# Editing a nanobody against a 3-hydroxyacyl-ACP dehydratase

Target sequence: MTQVVHDPSAAPGRTEAVASFPVDAGDPVFPGHYPGYPVLPGVYLIEYADRAVRAQPALAAGGPPVRLAAVERCRFLAPVYPGDVVTIALTAEDTEAGLRCTAKAATGRGPAADITLSYRREQAG

Starting nanobody sequence: QVKLEESGGGSVQAGGSLRLSCAASGHISSFKYMGWFRQVPGKEREGVARINTRLGRIWYADSVRDRFTISQDNAKNTVYLQMNSLKLEDTAIYYCTLAKNIVNLISGSGIVWGQGTQVTVSS

In silico complex, binder last:
Amino acid sequence: MTQVVHDPSAAPGRTEAVASFPVDAGDPVFPGHYPGYPVLPGVYLIEYADRAVRAQPALAAGGPPVRLAAVERCRFLAPVYPGDVVTIALTAEDTEAGLRCTAKAATGRGPAADITLSYRREQAG
Amino acid sequence: QVKLEESGGGSVQAGGSLRLSCAASGHISSFKYMGWFRQVPGKEREGVARINTRLGRIWYADSVRDRFTISQDNAKNTVYLQMNSLKLEDTAIYYCTLAKNIVNLISGSGIVWGQGTQVTVSS
């Protein structure tokens, strides 16, 4: 995972890429998913999104630690292939229960997925 | 169009206090976060404090946590930064910021910036 340097000139509210994940062409998942048509499973993109959120500990700052509670929405827009590089761009907002993050996954071919993750703050005590 | 109007900067002796104000106006209904950054000459801008104006959740940088207090007056779309026990290293230009999401405030990218107000702490 590689974090991306932010553009200070970006327009207000613009989503910025925060991490990139090279898709290893040798990953043992590909022979079985799918024979003759290797495609990265969608659950990998969900895991990439969660890892991108956790690499930003300041997102959860100002309260108890958070844990992933739900995948609220997941829209797969295009396949991801061996050798692609997946970039993750995040937005995040506080909720009463914790944190809601929206991840936009993309490759060199364009948008790949929109994923919304809900995190719950642990109760103190 | 969105405007941020900062006030309250100036000079003070070490150990003293200042209170910064920032009023937001224009089409601001989608913005949930206000905050303060500062820039020491020769260094990059750094986050100082932020508040979720809807939920009241607050964050402070470690360097200011027990000395600075952010607060808000939602009726006026205004946030305040009370700066107590000021140190020489607090000397900087302080920028009010307005953002739609937390990632923008952390990165300093894609946010609305005020023009900045000078705070000078002398011994």
């Amino acid at each position: 995972m590689t974090q991306v340097v932010h553009d200070p000139s970006a327009a207000p509210g613009r989503t910025e890429a925060v991490a990139s994940f090279p898709v290893d062409a040798g990953d043992p998942v590909f022979p079985g998913h799918y024979p003759g048509y290797p495609v990265l499973p969608g659950v990998y993109l969900i895991e990439y999104a969660d890892r991108a959120v956790r690499a930003q500990p300041a997102l959860a700052a100002g309260g108890p630690p958070v844990r992933l509670a739900a995948v609220e929405r997941c829209r797969f827009l295009a396949p991801v292939y061996p050798g692609d590089v997946v970039t993750i761009a995040l937005t995040a907002e506080d909720t009463e229960a914790g944190l809601r993050c929206t991840a936009k996954a993309a490759t060199g071919r364009g948008p790949a997925a929109d994923i919304t993750l809900s995190y719950r703050r642990e109760q103190a005590g | 169009q969105v405007k941020l109007e900062e006030s309250g900067g100036g000079s003070v002796q070490a150990g003293g206090s200042l209170r910064l104000s920032c009023a937001a106006s224009g089409h601001i209904s989608s913005f949930k976060y206000m905050g303060w950054f500062r820039q020491v000459p020769g260094k990059e801008r750094e986050g100082v404090a932020r508040i979720n104006t809807r939920l009241g959740r607050i964050w402070y940088a470690d360097s200011v946590r027990d000395r600075f207090t952010i607060s808000q007056d939602n009726a006026k779309n205004t946030v305040y930064l009370q700066m107590n026990s000021l140190k020489l290293e607090d000397t900087a230009i302080y920028y009010c910021t307005l953002a739609k999401n937390i990632v923008n405030l952390i990165s300093g990218s894609g946010i609305v910036w005020g023009q900045g107000t000078q705070v000078t702490v002398s011994s």

The target was an Actinomycetes 3-hydroxyacyl-ACP dehydratase, possibly one domain of it. The site comprised a strand and adjoining loop (Thr91 to Leu99), a short helical stretch with nearby loop residues (Gln56 to Leu59, Gly62), the segment Glu16 to Val18, and Arg121. Both chains were numbered sequentially, without an antibody numbering scheme.

All structures were modeled, so every binding effect below is a prediction and not a measurement. Each design was made by editing the baseline, the best binder up to that point, and was compared with it. The first baseline was the starting nanobody, which had no reliable placement on the target.

## Design 1: Ile58 to Trp, Trp59 to Val

Changing Ile58 to Trp and Trp59 to Val gave a design that scored below the baseline. The edits moved the large indole ring one position along the binder's CDR2. Neither version was placed reliably, so contacts could not explain the decline.

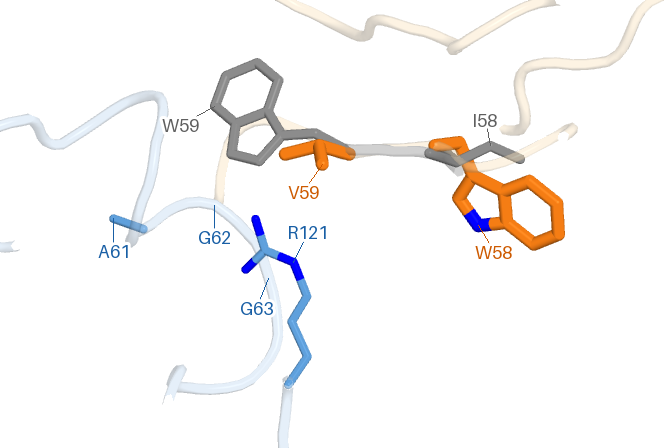
Binder edits Ile58 to Trp and Trp59 to Val near target Ala61, Gly62, Gly63 and Arg121, with the old binder overlaid on the new pose (old side chains gray, new orange, target blue). The close-ups each come from a single predicted structure, whose polar contacts are dashed; the text follows the consensus of the predictions, so the two can differ.

## Design 2: Tyr33 to Gln, Leu55 to Asn

With Tyr33 changed to Gln and Leu55 to Asn, the nanobody was predicted to bind more weakly. Polar amides replaced an aromatic ring in CDR1 and a hydrophobic side chain in CDR2. The binding geometry remained uncertain.

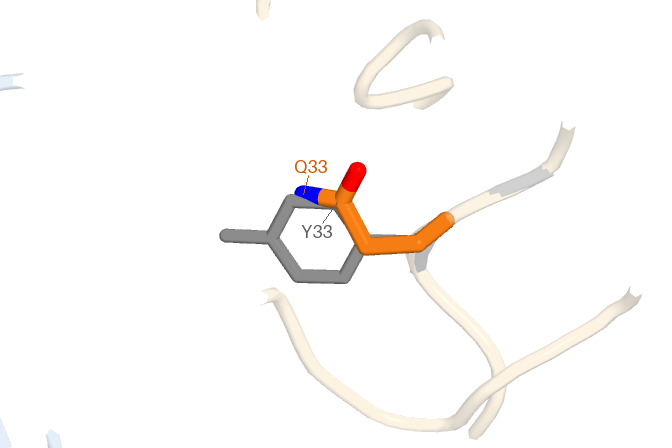
Binder edit Tyr33 to Gln, with the old binder overlaid on the new pose and no target residue near enough to draw.

## Design 3: Tyr33 to Trp, Ile102 to Val

The pairing of Tyr33 to Trp with Ile102 to Val was inferior by the score. The CDR1 ring grew and lost its hydroxyl, while the CDR3 side chain shortened by one carbon. No dependable interface emerged to separate their effects.

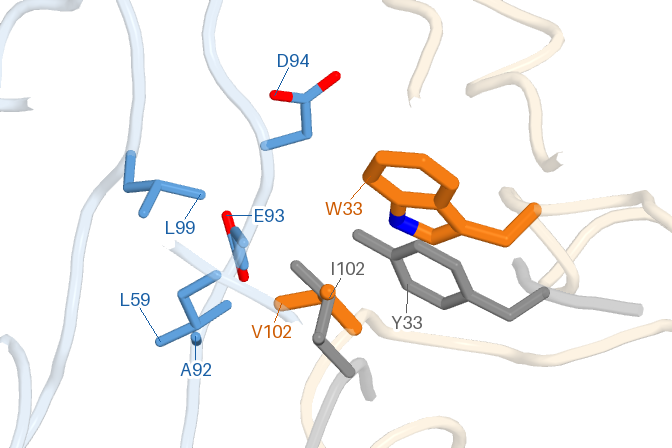
Binder edits Tyr33 to Trp and Ile102 to Val beside target Leu59, Ala92, Glu93, Asp94 and Leu99.

## Design 4: Lys100 to Gln, Asn104 to His

Lys100 to Gln and Asn104 to His together scored below the baseline. These CDR3 edits removed a positive charge and introduced an imidazole ring, but the model still could not settle the binder on the target.

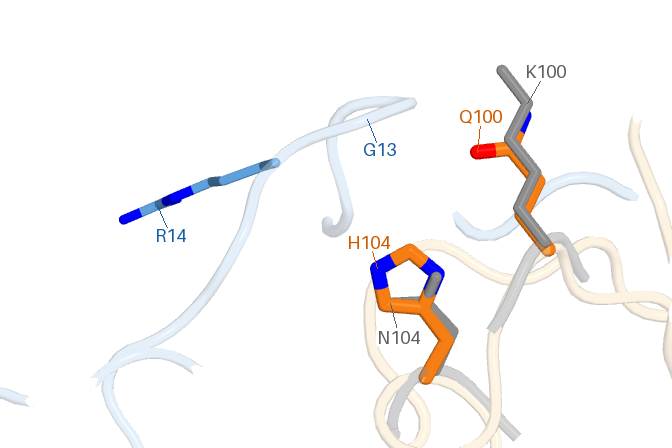
Binder edits Lys100 to Gln and Asn104 to His near target Gly13 and Arg14.

## Design 5: Ile102 to Trp, Ile111 to Ala

Editing Ile102 to Trp and Ile111 to Ala led to weaker predicted binding. One hydrophobic CDR3 side chain became much bulkier and another was trimmed to a methyl group. There were no trustworthy contacts to interpret.

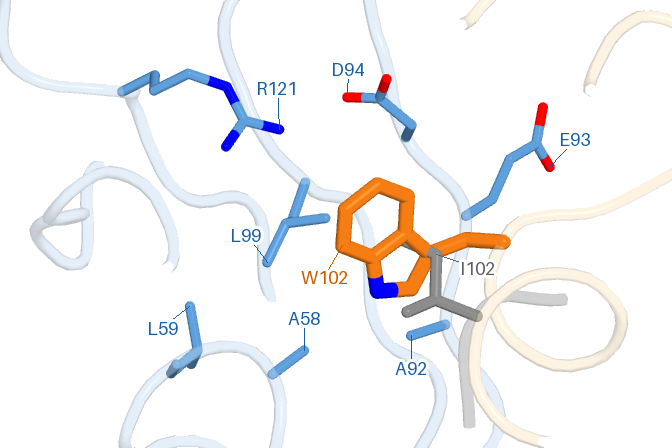
Binder edit Ile102 to Trp among target Ala58, Leu59, Ala92, Glu93, Asp94, Leu99 and Arg121.

## Design 6: Arg57 to Leu, Ile58 to Thr

The design carrying Arg57 to Leu and Ile58 to Thr was inferior by the score. CDR2 lost a charged hydrogen-bond donor and gained a neighboring hydroxyl. Its placement stayed unresolved, and the starting sequence remained the baseline.

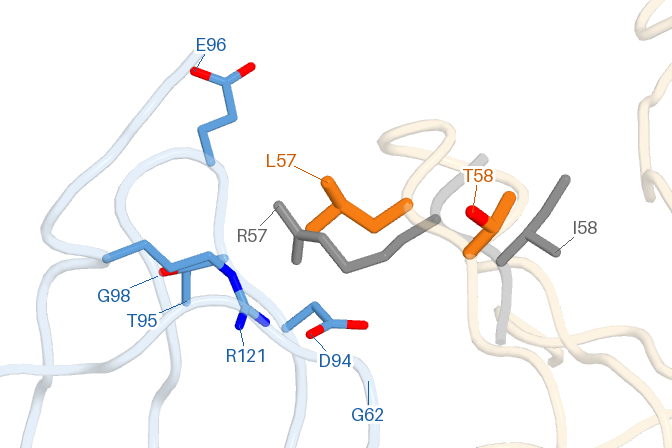
Binder edits Arg57 to Leu and Ile58 to Thr near target Gly62, Asp94, Thr95, Glu96, Gly98 and Arg121.

## Design 7: Asn101 to Ile, Ile106 to Thr

Asn101 to Ile combined with Ile106 to Thr scored above the baseline, and both edits were carried forward. A credible pose now appeared, with CDR3 against the target strand. Binder Ile101 grazed target Thr91 and Ala92, while binder Thr106 rested against Thr91. Replacing an amide with a branched hydrocarbon may have suited the methyl groups of these target residues, although neither edit was tested alone.

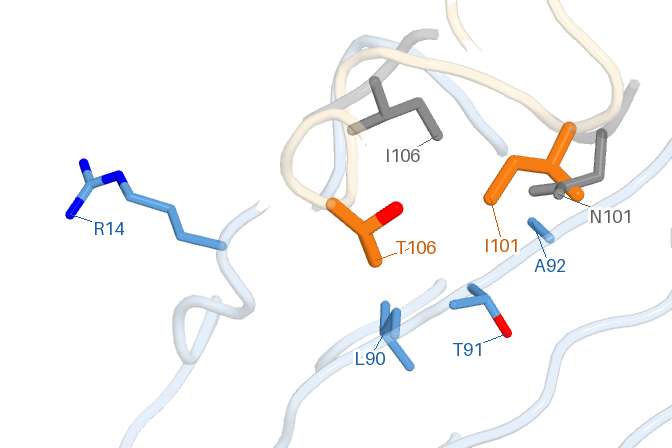
Binder edits Asn101 to Ile and Ile106 to Thr beside target Arg14, Leu90, Thr91 and Ala92, with the old binder overlaid on the new pose.

## Design 8: Ile102 to Val, Ser107 to Tyr

With Ile102 changed to Val and Ser107 to Tyr, the design scored below the new baseline and lost its defined pose. Binder Ile102 had lain against target Leu59, Ala92 and Glu93, forming a backbone-to-backbone hydrogen bond with Ala92. Binder Ser107 had hydrogen-bonded to the backbone of target Arg14. Valine may have filled the space less completely, or tyrosine may have been too large to replace serine.

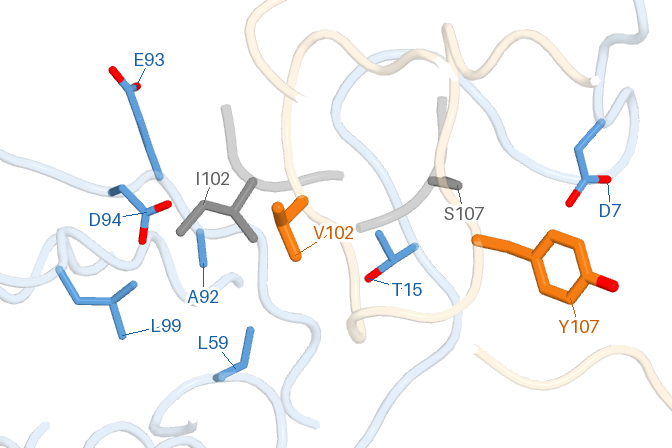
Binder edits Ile102 to Val and Ser107 to Tyr with target Asp7, Thr15, Leu59, Ala92, Glu93, Asp94 and Leu99.

## Design 9: Asn52 to Tyr, Ser107 to Val

Changing Asn52 to Tyr and Ser107 to Val was predicted to weaken binding greatly. In the baseline, binder Asn52 in CDR2 hydrogen-bonded to target Asp94, and binder Ser107 to the target Arg14 backbone. The variant could not be placed with confidence. Tyrosine probably could not reproduce the short reach of asparagine, and valine had no hydroxyl to offer.

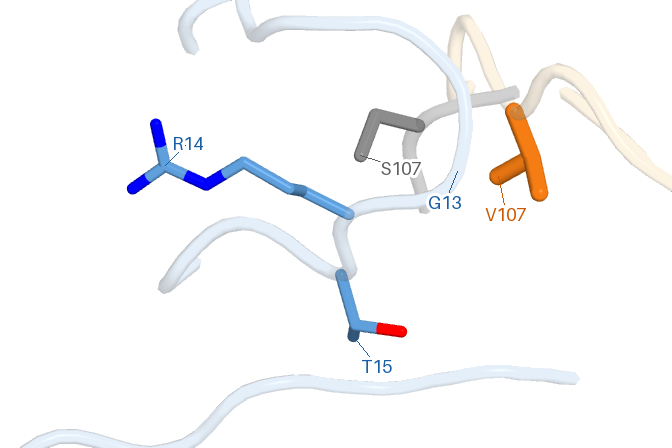
Binder edit Ser107 to Val near target Gly13, Arg14 and Thr15.

## Design 10: Asn104 to Val, Thr106 to Ile

Asn104 to Val together with Thr106 to Ile was far superior by the score, and this design became the baseline. Binder Asn104 had made no consistent contact, whereas Val104 sat against target Gln56 and Leu59. Binder position 106, restored to its original isoleucine, gave up its contact with target Thr91. The pose shifted, and the unedited binder Leu105 gained packing against target Glu16 and Val18.

The gain plausibly came from burying more nonpolar surface, with a compact valine suiting target Leu59. Histidine at binder position 104 had brought no such benefit in design 4, though in a different background. The reversion at 106 may also have helped the loop settle.

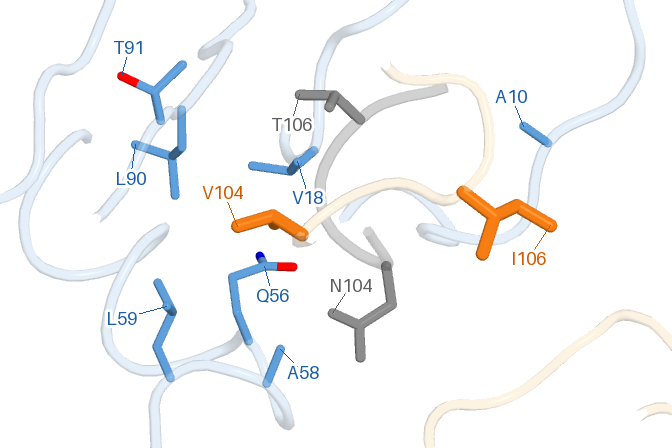
Binder edits Asn104 to Val and Thr106 to Ile with target Ala10, Val18, Gln56, Ala58, Leu59, Leu90 and Thr91.

## Design 11: Ile102 to Leu, Ser107 to Trp

The combination of Ile102 to Leu and Ser107 to Trp scored far below the baseline, leaving no reliable pose. Binder Ile102 had retained its packing on target Leu59, Ala92 and Glu93 and its backbone bond to Ala92, while binder Ser107 no longer had a persistent partner. Leucine's different branching may have spoiled the fit, although tryptophan's bulk could also have disturbed the loop.

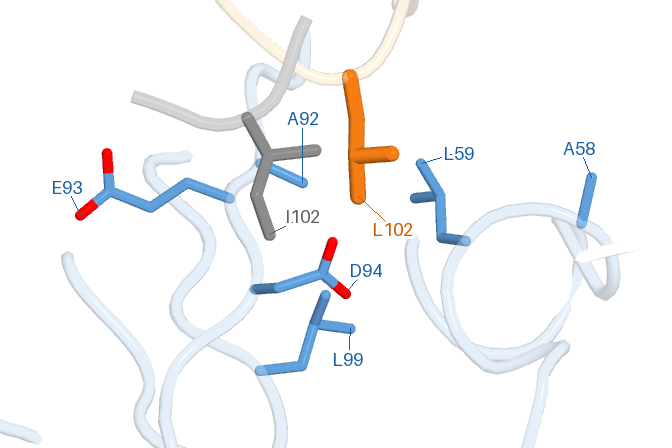
Binder edit Ile102 to Leu among target Ala58, Leu59, Ala92, Glu93, Asp94 and Leu99.

## Design 12: Asn52 to Lys, Ile102 to Leu

When Asn52 became Lys and Ile102 became Leu, the nanobody was predicted to bind far more weakly. The edits touched both the hydrogen bond to target Asp94 and the packing around target Ala92, and the pose became uncertain. Lysine complemented aspartate in charge but may have been too long. Ile102 to Leu had now featured in two large declines, which suggested a shape requirement without isolating it.

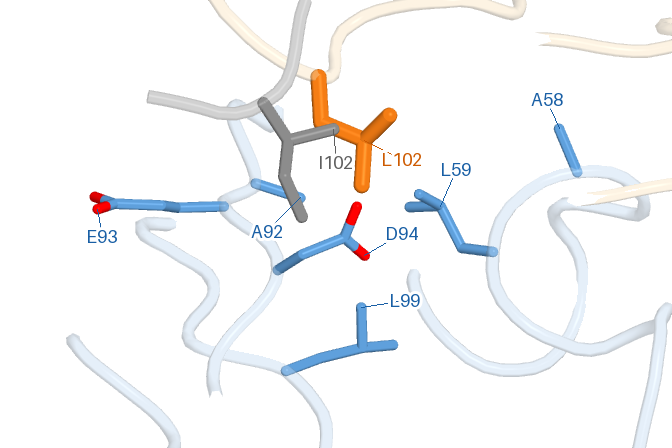
Binder edit Ile102 to Leu, shown with target Ala58, Leu59, Ala92, Glu93, Asp94 and Leu99.

## Design 13: Lys32 to Pro, Arg57 to Lys

Lys32 to Pro with Arg57 to Lys scored about level with the baseline, which was kept. Proline in CDR1 lost the glancing contact of binder Lys32 with target Glu93. Binder Arg57 had packed and formed a salt bridge with target Asp94, and had hydrogen-bonded to the backbone of Thr95, Glu96 and Gly98. In a shifted pose, Lys57 lay against Asp94 and Glu96 and kept only the Thr95 and Glu96 bonds. It also avoided the arginine's close approach to the like-charged target Arg121, which may have offset the losses.

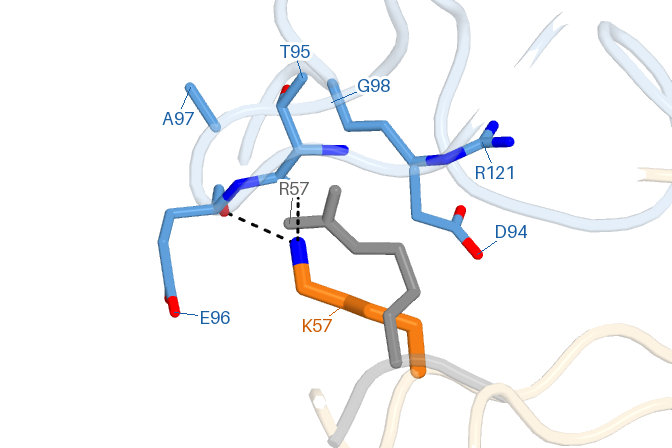
Binder edit Arg57 to Lys beside target Asp94, Thr95, Glu96, Ala97, Gly98 and Arg121.

## Design 14: Arg57 to His, Ile101 to Tyr

Editing Arg57 to His and Ile101 to Tyr left predicted binding essentially unchanged, and neither edit was adopted. Binder His57 rested on target Asp94 and Glu96 without the arginine's salt bridge, backbone bonds or proximity to target Arg121. Binder Tyr101 preserved the packing of Ile101 on target Thr91 and extended it to Glu93. Either the arginine's polar contacts were worth little overall, or the added ring contact compensated for them.

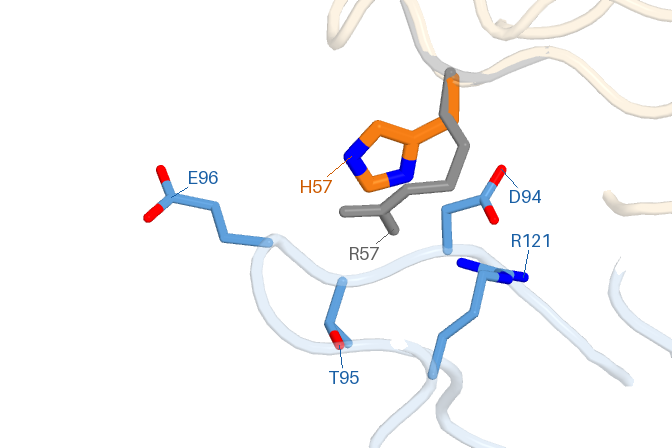
Binder edit Arg57 to His near target Asp94, Thr95, Glu96 and Arg121, with the old binder overlaid on the new pose.

## Design 15: Leu55 to Tyr, Leu105 to Thr

The design with Leu55 to Tyr and Leu105 to Thr was inferior by the score. Binder Leu55 had touched only target Asp94, whereas Tyr55 also reached Thr95 and Glu96. The pose moved, bringing binder Ser109 against target Gly13. Binder Thr105 still met target Glu16 but lost the leucine's contact with Val18. That hydrophobic contact may have been worth more than the new ones.

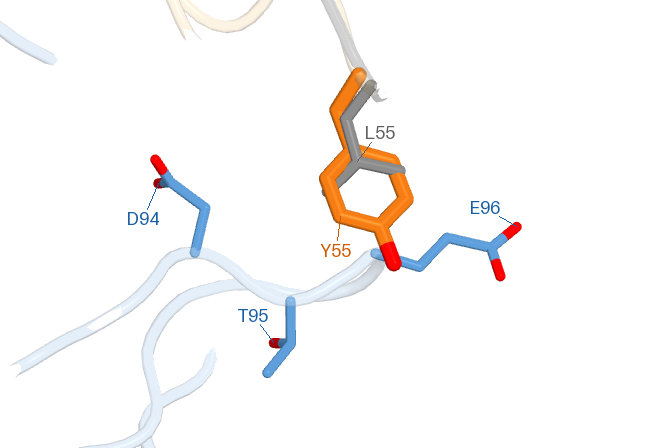
Binder edit Leu55 to Tyr beside target Asp94, Thr95 and Glu96.

## Design 16: Arg50 to Lys, Leu105 to Phe

Arg50 to Lys and Leu105 to Phe together scored far below the baseline, with no convincing pose. Binder Arg50 in CDR2 had hydrogen-bonded to the backbone of target Ala58, and binder Leu105 had covered target Glu16 and Val18. The edits conserved charge and hydrophobicity, so shape was a likely cause. Lysine may have fallen short of the backbone, or the rigid phenyl ring may have fitted poorly.

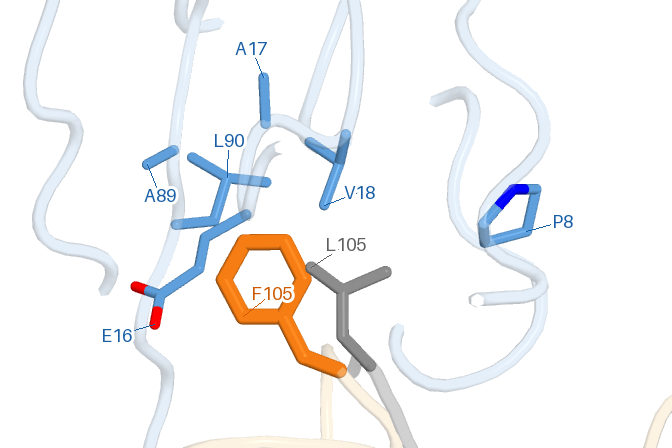
Binder edit Leu105 to Phe, overlaid on the baseline pose with target Pro8, Glu16, Ala17, Val18, Ala89 and Leu90.

## Design 17: Tyr33 to Gly, Leu55 to Met

With Tyr33 changed to Gly and Leu55 to Met, predicted binding was much weaker and the placement became unreliable. Binder Tyr33 had packed against target Asp94 and hydrogen-bonded to both its side chain and its backbone, while binder Leu55 also leaned on it. Glycine removed the ring and hydroxyl, probably the greater disruption, but the more flexible methionine could have contributed.

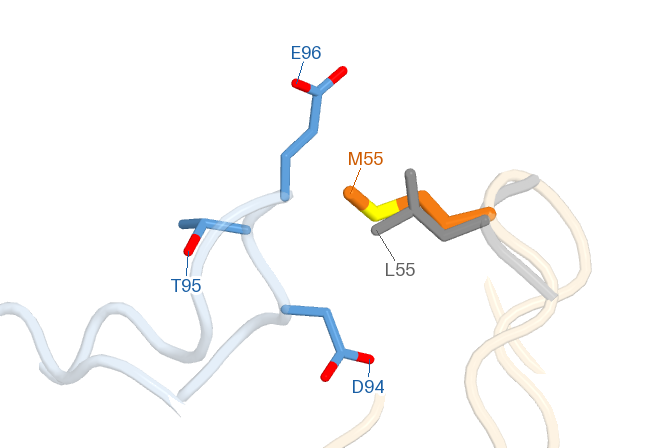
Binder edit Leu55 to Met, overlaid on the baseline pose with target Asp94, Thr95 and Glu96.

## The final design and the target's preferences

Design 10 was the best overall and scored far above the starting nanobody. It differed only by Asn101 to Ile and Asn104 to Val, and its modeled interface was of moderate confidence.

Final nanobody sequence: QVKLEESGGGSVQAGGSLRLSCAASGHISSFKYMGWFRQVPGKEREGVARINTRLGRIWYADSVRDRFTISQDNAKNTVYLQMNSLKLEDTAIYYCTLAKIIVVLISGSGIVWGQGTQVTVSS

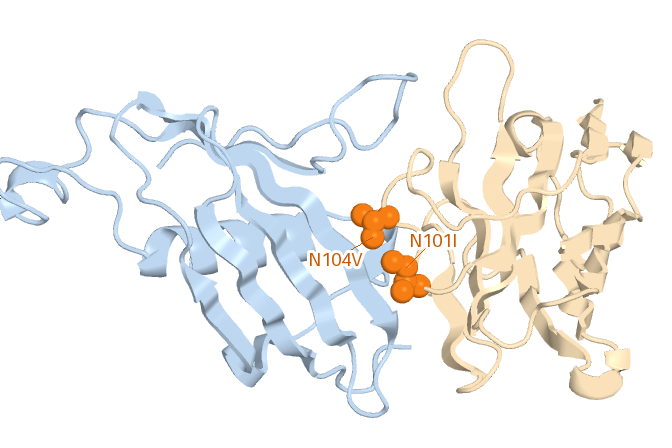
The final complex, with the target pale blue, the binder pale orange and side chains differing from the start as orange spheres.

The predictions favored a hydrophobic CDR3 with closely fitted side chains. Binder Ile102 lay among target Leu59, Ala92 and Glu93 and bonded to the Ala92 backbone. Around it, binder Val104 met target Gln56 and Leu59, binder Leu105 met target Glu16 and Val18, and binder Ile101 met target Thr91.

They also favored keeping the residues around target Asp94: binder Tyr33 and Asn52 as hydrogen-bond donors, and Leu55 for packing. Binder Arg50 and Trp59 bonded to the backbone of target Ala58 and Pro57, respectively, with Trp59 packing against both and framework Arg65 touching target Gly62. There was some latitude at binder position 57, where Lys or His was tolerated, and at 101, where Tyr was.

Because edits always came in pairs, these preferences remained inferences. The predictions argued against resizing or rebranching binder Ile102 and Leu105, enlarging Ser107, or replacing Tyr33, Arg50, Asn52 or Leu55, even where the substitute looked chemically similar.